# Fitting a minibinder to a Wellingtonvirus endonuclease

The starting design is a 73-residue minibinder modelled against an endonuclease from Wellingtonvirus, possibly a single domain of that protein.

Target sequence: MFANSVVSAETLTFFQTRTSKQLAEGGVIDIPMVPVIEAFAQLPSIATVLCCAGHVRVENGKRRTRTPHHIMFVVDANGYKTLERLYCLWQETEHADAVMLSVSRLLHMRESGFKGYYPIWKFQFTQRPEPEVIERLCRTWVKIAKTCKE

Starting binder: MKKLNLPKNVLFIIELIRPDGKKAIVFVDLEKKEVIMRGYGLSPKEMKEEKKIVKEFLEELFGEEWAKLVKVE

The two are predicted to dock like this:
């Protein structure tokens, strides 16, 4: 039946387990993202792959995005509804024009302890990730994830 | 039956990235019902291959009528 955009239950469990280890051990997930990924982990049929709070760099006196605020994740076949609801909830916020949703088929997962093509979903934000922007996005993420869990 | 029901004001992106770094990027505008596909490093034959996959993604996510909308730039 498809699925160009979802992973197997086995692959989902792999990433859920990996995320649980990262949260327990520390040092991998950016500190501001920890409560976000904890809340995200409670959602059905979705699992984080990578995330970043965001980084700014200064180049010739200009502040620009080095790495946008983002969460990369996988869903299984039951996860389309979770994904829809997450996105729709973001559309009800002041960040509606800044949130982007994408799906990629990417091979570069070898370094993260698994091989192959996985359809990787991403929420990414176009705002320059200044510290106050990161704080607002992370707070909003926690609210959205908790609402979506209900 | 489509798998994903998103608000129409969304710009959605599909990326198909080959092991050698060649890629196709697809911009889906749900409000305007426009689908723009751009290839980076792909030969005409490779673009045809990626376009077929793009159409499968669109059918799966949004419904079969979306596959007809692909415009290569």
């Amino acid at each position: 039946m498809f699925a160009n955009s979802v992973v197997s239950a086995e692959t989902l469990t792999f990433f859920q387990t990996r995320t649980s280890k990262q949260l327990a051990e520390g040092g991998v997930i950016d500190i501001p993202m920890v409560p976000v990924i904890e809340a995200f982990a409670q959602l059905p049929s979705i699992a984080t792959v990578l995330c970043c709070a965001g980084h700014v760099r200064v180049e010739n006196g200009k502040r620009r995005t080095r790495t946008p605020h983002h969460i990369m994740f996988v869903v299984d076949a039951n996860g389309y509804k979770t994904l829809e609801r997450l996105y729709c909830l973001w559309q009800e916020t002041e960040h509606a024009d800044a949130v982007m949703l994408s799906v990629s088929r990417l091979l570069h997962m070898r370094e993260s302890g698994f091989k192959g093509y996985y359809p990787i979903w991403k929420f990414q934000f176009t705002q320059r990730p200044e510290p106050e922007v990161i704080e607002r996005l992370c707070r909003t993420w926690v609210k959205i994830a908790k609402t979506c869990k209900e | 039956m489509k798998k994903l029901n998103l608000p129409k004001n969304v710009l959605f992106i599909i990326e198909l990235i080959r092991p050698d770094g060649k890629k196709a990027i697809v911009f889906v505008d749900l409000e305007k019902k426009e689908v723009i596909m751009r290839g980076y490093g792909l030969s005409p034959k490779e673009m045809k291959e990626e376009k077929k996959i793009v159409k499968e993604f669109l059918e799966e996510l949004f419904g079969e009528e979306w596959a007809k909308l692909v415009k290569v730039e």

The binder's first strand pairs with a target strand, its Ile13, Glu15 and Ile17 making backbone hydrogen bonds to target Val103 and Arg105. In its opening loop, Leu4, Leu6 and Pro7 lie along the target helix spanning Tyr80 to Cys88. From its helix, Phe57 and Glu60 reach the target's N-terminal loop.

All structures and outcomes here are predictions from a model, with no experiment behind them. Each candidate makes swaps in the template, the best binder so far, and is compared with it.

## 1. F57K and E60D

What follows from F57K and E60D in the binder's helix?

Prediction: Computed binding goes down sharply. Phe57 rests against target Asn4, Ser5, Val103 and Arg105, while Glu60 hydrogen-bonds to Asn4 and Ser5. The candidate has no reliable placement, so its contacts are unknown. Lysine may be repelled by Arg105, and the shorter aspartate may not reach the loop.

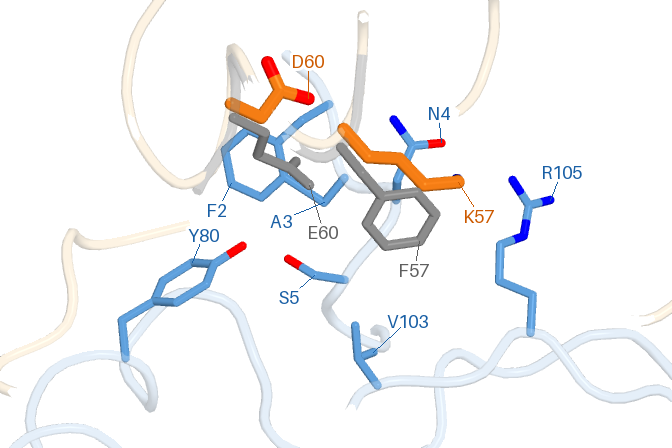
E60D and F57K, laid onto the template's pose near target Asn4, Ser5, Val103 and Arg105, with old side chains gray, new ones orange and target residues blue. The close-ups each come from a single predicted structure, whose polar contacts are dashed; the description keeps to bonds found in a majority of the models.

## 2. I13Y and L16Y

How does the first strand take I13Y and L16Y?

Prediction: The candidate scores far below the template. Ile13 touches target Met100 and Ser102, and Leu16 touches Arg105. With the tyrosines, the model cannot settle on a complex. Their bulky rings might crowd the paired strands or disturb the binder's fold.

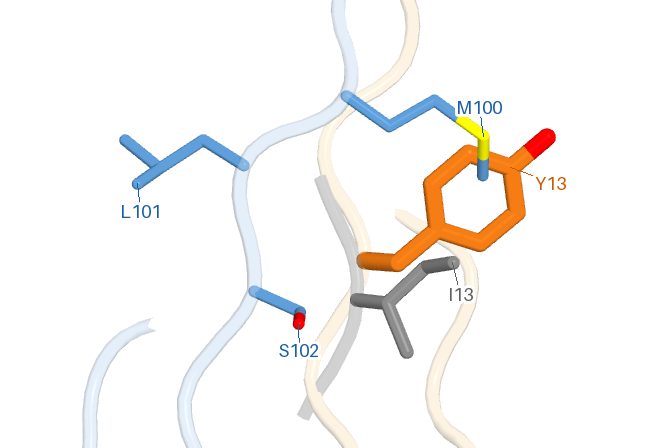
I13Y beside target Met100, Leu101 and Ser102.

## 3. E15P and E60S

What happens with E15P in the strand and E60S in the helix?

Prediction: The calculation strongly disfavors the pair and finds no dependable pose. Glu15 pairs through its backbone with target Val103 and Arg105, but proline lacks the amide hydrogen that full pairing requires. Serine is also probably too short to reproduce Glu60's bonds to the target loop.

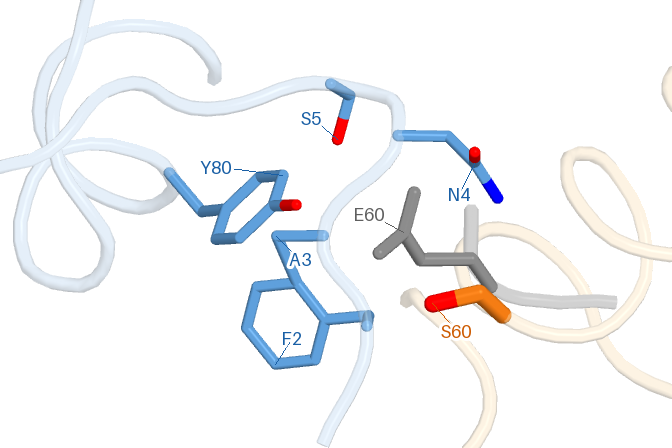
E60S, laid onto the template's pose near target Ala3, Asn4 and Ser5.

## 4. N5R, F12M and E56K

How do N5R, F12M and E56K fare across loop, strand and helix?

Prediction: They are far inferior by the score. In the template, Asn5 bonds through its backbone to target Glu84, Phe12 nestles among Leu101, Val103 and Trp121, and Glu56 grazes Asn4. The candidate's position is uncertain. Flexible methionine or the added positive charge could be responsible, but the contacts cannot decide.

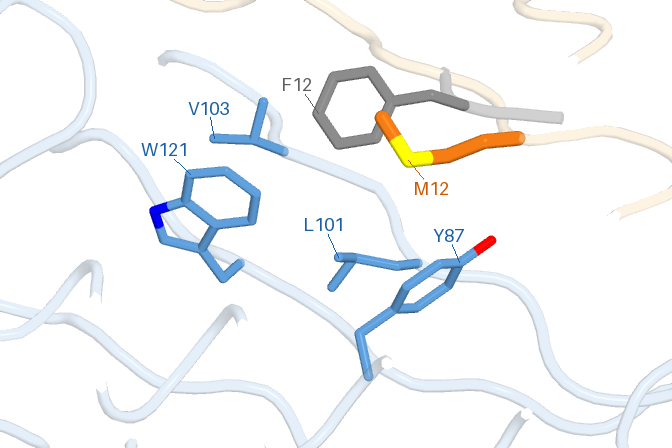
F12M among target Tyr87, Leu101, Val103 and Trp121.

## 5. L4K, L6F and R18Q

What do L4K and L6F in the opening loop do alongside R18Q?

Prediction: Computed binding goes down, and no trustworthy pose emerges. Leu4 normally sits among target Tyr80, Leu83, Glu84 and Trp121, a largely hydrophobic setting where a lysine charge could be costly. Phenylalanine may overfill Leu6's place by Tyr87 and Leu101. Arg18 only skims target Tyr117.

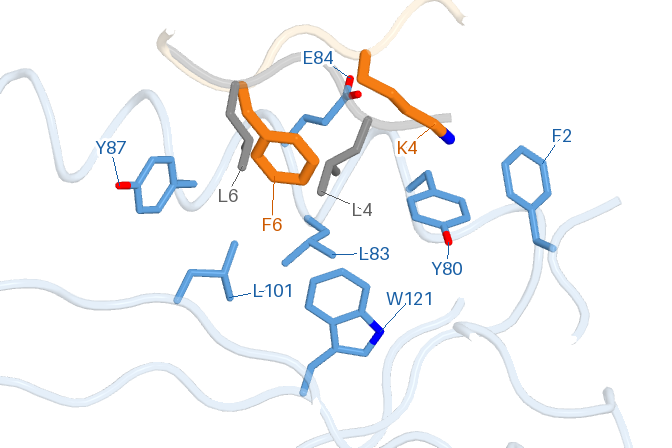
L6F and L4K near target Tyr80, Leu83, Tyr87 and Trp121.

## 6. L11S and F57M

Where do L11S in the strand and F57M in the helix leave the design?

Prediction: The candidate scores above the template and replaces it. Position 11 stays marginal to target Leu101. Met57 keeps the contacts with Asn4, Val103 and Arg105 but leaves Ser5, and binder Leu61 reaches Tyr80. Flexible, uncharged methionine may fit more comfortably, although hydrogen bonds to target Glu84 and Ser5 are lost and the gain is not clearly explained.

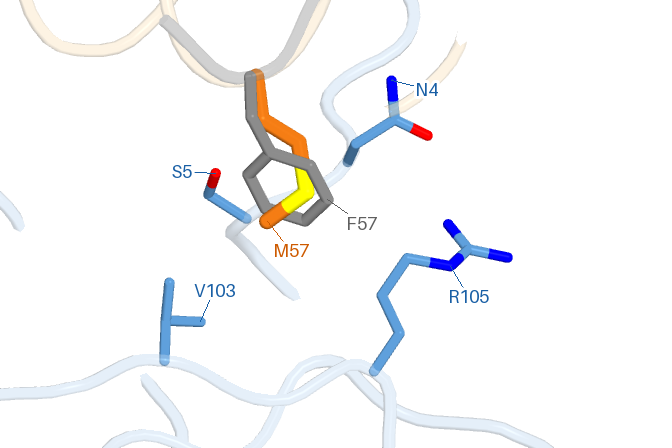
F57M beside target Asn4, Ser5, Val103 and Arg105.

## 7. N9T, S11K and L61I

What comes of N9T, S11K and L61I?

Prediction: The calculation favors them, and all are carried forward. Thr9 loses a faint contact with target Gln91, and Lys11 remains peripheral. Ile61 trades target Tyr80 for Ser5 while keeping Trp121. Target Glu84 gains a salt bridge with binder Lys2 and recovers its bond to Asn5's backbone. These indirect changes may help, but no single swap can be credited.

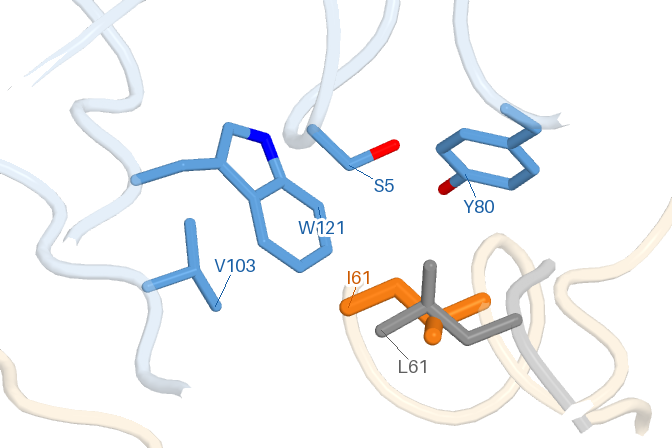
L61I near target Ser5, Tyr80, Val103 and Trp121.

## 8. E15F and P19V

How does the binder respond to E15F in the strand and P19V just beyond it?

Prediction: Computed binding goes down steeply. Phe15 preserves the strand pairing and touches target Ser102 and Ser104, but loses glutamate's hydrogen bond to Ser104. Val19 keeps Leu107 and adds a backbone bond to Tyr117, while binder Lys2 loses its salt bridge. A nonpolar ring may be a poor partner for the serine hydroxyls.

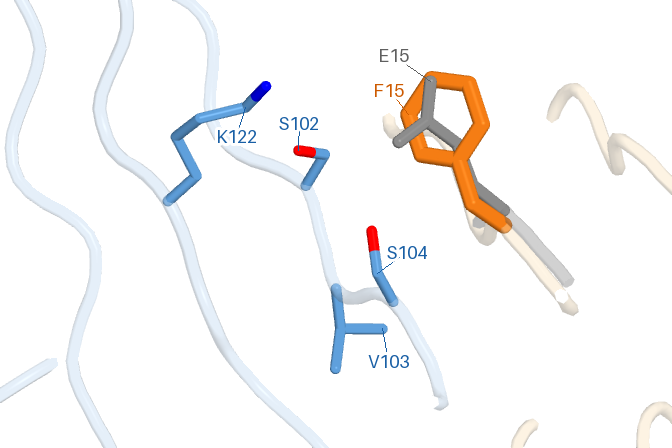
E15F beside target Ser102, Val103 and Ser104.

## 9. I14V and E60L

What is the effect of I14V in the strand with E60L in the helix?

Prediction: The pair scores far below the template and cannot be positioned with confidence. Valine shortens the side chain that meets target Val103. Leucine cannot make Glu60's side-chain hydrogen bonds to Asn4 and Ser5. Every replacement of Glu60 so far has accompanied a large drop, which implicates it, although none was made alone.

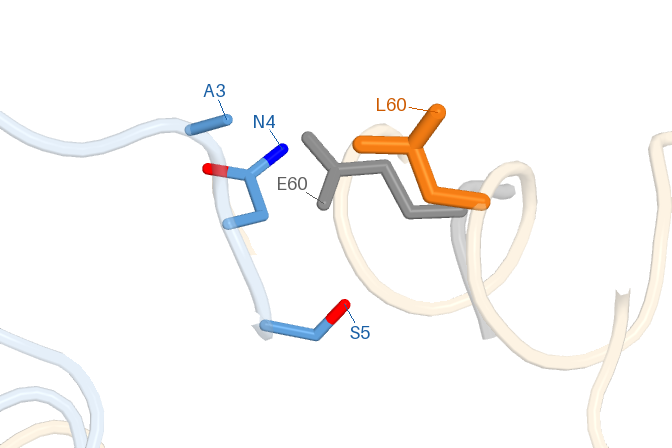
E60L next to target Ala3, Asn4 and Ser5.

## 10. N5K and F12L

How do N5K in the loop and F12L in the strand compare?

Prediction: This candidate is superior by the score and becomes the template. Lys5 retains the backbone bond to target Glu84. Leu12 keeps Leu101 and meets Ser102 in place of Val103 and Trp121, while binder Leu6 leaves Leu101. A compact branched side chain may let the strand settle better, though the contacts show no obvious gain.

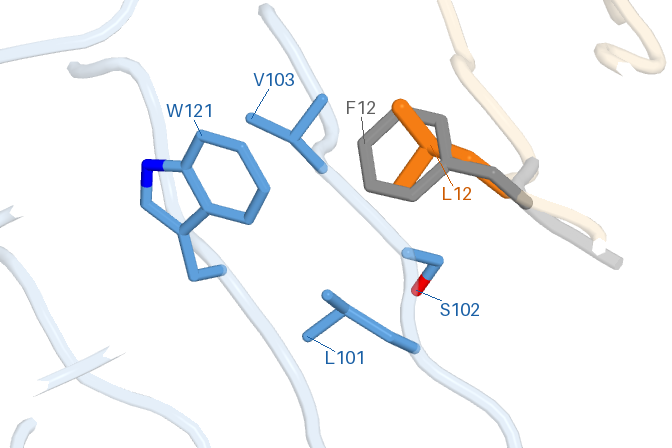
F12L among target Leu101, Ser102, Val103 and Trp121.

## 11. K2E and V10G

What do K2E and V10G do to the opening loop?

Prediction: Computed binding goes up, and both swaps join the template. Glu2 gives up the salt bridge with target Glu84, and Gly10 only brushes Tyr87, against which valine rested. However, binder Lys11 gains a backbone bond to Tyr87, Lys5 leans on Glu84, and Leu12 reaches Trp121. Glycine's freedom may let the loop reseat itself, and the salt bridge appears dispensable.

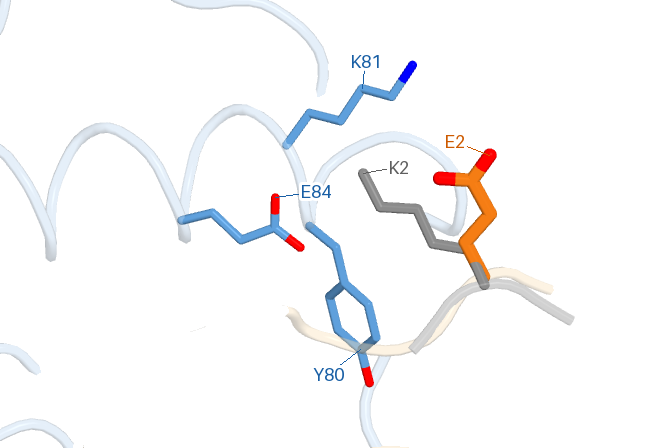
K2E near target Tyr80, Lys81 and Glu84.

## 12. K5N and P19E

What results from the loop swaps K5N and P19E?

Prediction: The candidate scores about level with the template, which stays. Asn5 keeps the backbone bond to target Glu84 with less side-chain contact. Glu19 retains Leu107 and adds His108. Both positions seem tolerant, hinting that F12L mattered more in candidate 10 and E15F more in candidate 8.

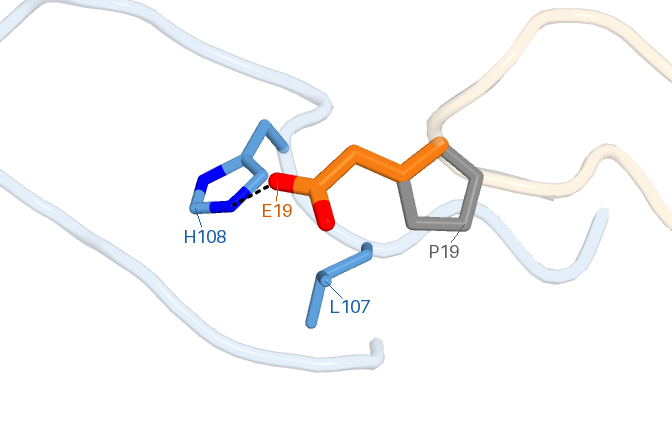
P19E beside target Leu107 and His108.

## 13. I13T and I53F

How do I13T in the strand and I53F in the helix perform?

Prediction: Computed binding is essentially unchanged, so neither is kept. Like isoleucine, Thr13 pairs with the backbone of target Leu101 and Val103 and touches Ser102. Both residues branch at the beta carbon, a shape that suits strands. Phe53 keeps Arg105 and adds Asn4 without evident benefit.

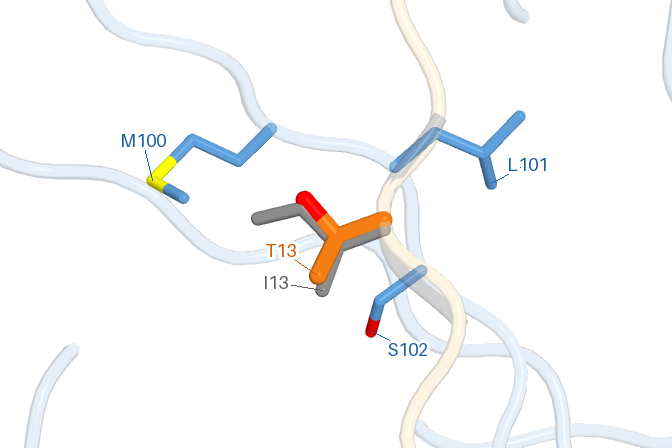
I13T alongside target Met100, Leu101 and Ser102.

## 14. L4Y and E56S

What happens with L4Y in the loop and E56S in the helix?

Prediction: The calculation heavily disfavors this candidate. Tyr4 keeps target Tyr80 and meets Lys81, but abandons Leu83, Glu84 and Trp121, suggesting that its ring does not fit leucine's pocket. Binder Met1 loses Val6 and Tyr80, and Lys5 loses its bond to Glu84. Ser56's new hydrogen bond to target Asn4 does not make up the difference.

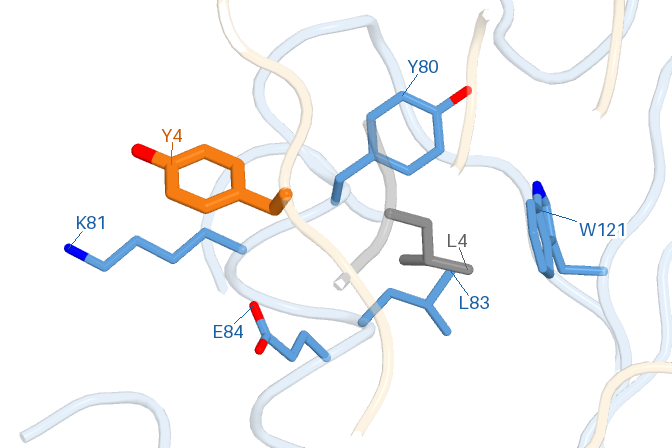
L4Y near target Tyr80, Lys81, Leu83 and Trp121.

## 15. K5N and L6G

How does the opening loop handle K5N with L6G?

Prediction: The result is far inferior by the score. Gly6 loses leucine's contact with target Tyr87, Asn5 no longer bonds to Glu84, and binder Leu4 slips from Tyr80. Since K5N was tolerated in candidate 12, L6G is the likelier cause, removing a hydrophobic support and perhaps loosening the whole loop.

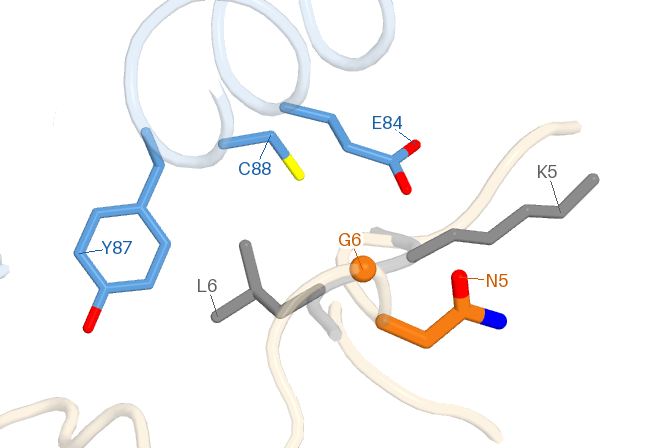
K5N and L6G beside target Glu84, Tyr87 and Cys88.

## 16. E31A, K33R and I61L

What do E31A, K33R and I61L bring?

Prediction: The calculation shows no real preference, and the template stands. Positions 31 and 33 have no lasting target contact before or after. Leu61 keeps target Ser5 and adds Trp121, while binder Glu60 rearranges its hydrogen bonds. Either isomer appears to suit position 61.

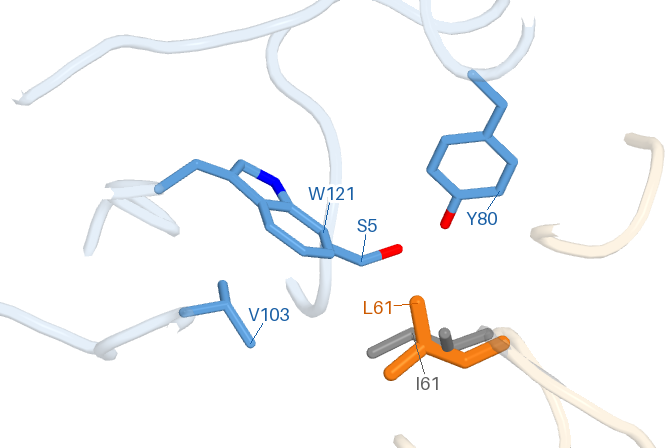
I61L near target Ser5, Tyr80, Val103 and Trp121.

## 17. K3L and E56Y

How do K3L in the loop and E56Y in the helix turn out?

Prediction: The score hardly moves, and the template is retained. Before and after, position 3 only grazes target Tyr80 and Glu84, and position 56 skims Asn4. Binder Met1 loses Tyr80. Tolerance at position 56 points further toward L4Y as the problem in candidate 14.

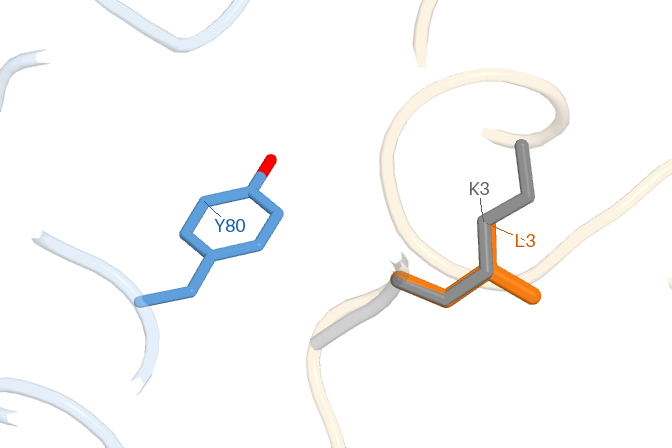
K3L beside target Tyr80.

## The final design and what the target wants

Candidate 11 is the best overall, scoring far above the start with a confidently predicted interface. It carries K2E, N5K, N9T, V10G, L11K, F12L, F57M and L61I.

Final binder: MEKLKLPKTGKLIIELIRPDGKKAIVFVDLEKKEVIMRGYGLSPKEMKEEKKIVKEMLEEIFGEEWAKLVKVE

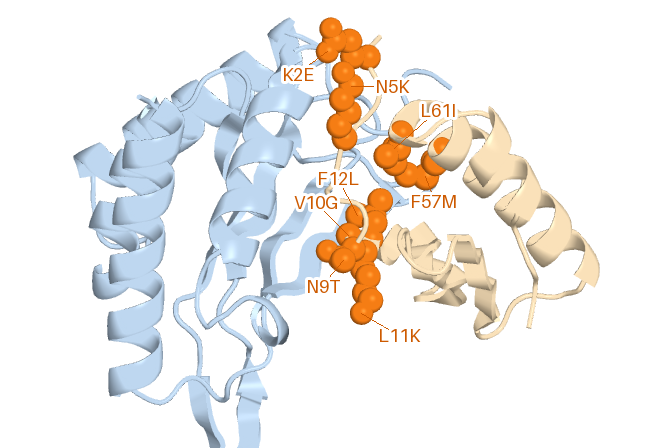
The final complex, with the target pale blue, the binder pale orange and side chains that differ from the start as orange spheres.

The predictions favor a binder strand that pairs through positions 13, 15 and 17 with target Leu101, Val103 and Arg105. Isoleucine or threonine suits position 13, and Glu15 supplies a polar partner for Ser104. Leu12 and Ile14 provide hydrophobic contact with the target strand, with Leu12 also reaching Trp121.

In the opening loop, they favor leucine at position 4 for the pocket by target Tyr80, Leu83 and Trp121, and Leu6 and Pro7 against Tyr87, with glycine accepted at position 10. In the helix, they favor methionine at 57, glutamate at 60 to hydrogen-bond with target Asn4 and Ser5, and isoleucine or leucine at 61.

Because swaps came in groups, the cautions are inferences. The predictions argue against lysine or tyrosine at binder position 4, glycine or phenylalanine at 6, proline or phenylalanine at 15, lysine at 57, and shortening Glu60 or making it nonpolar.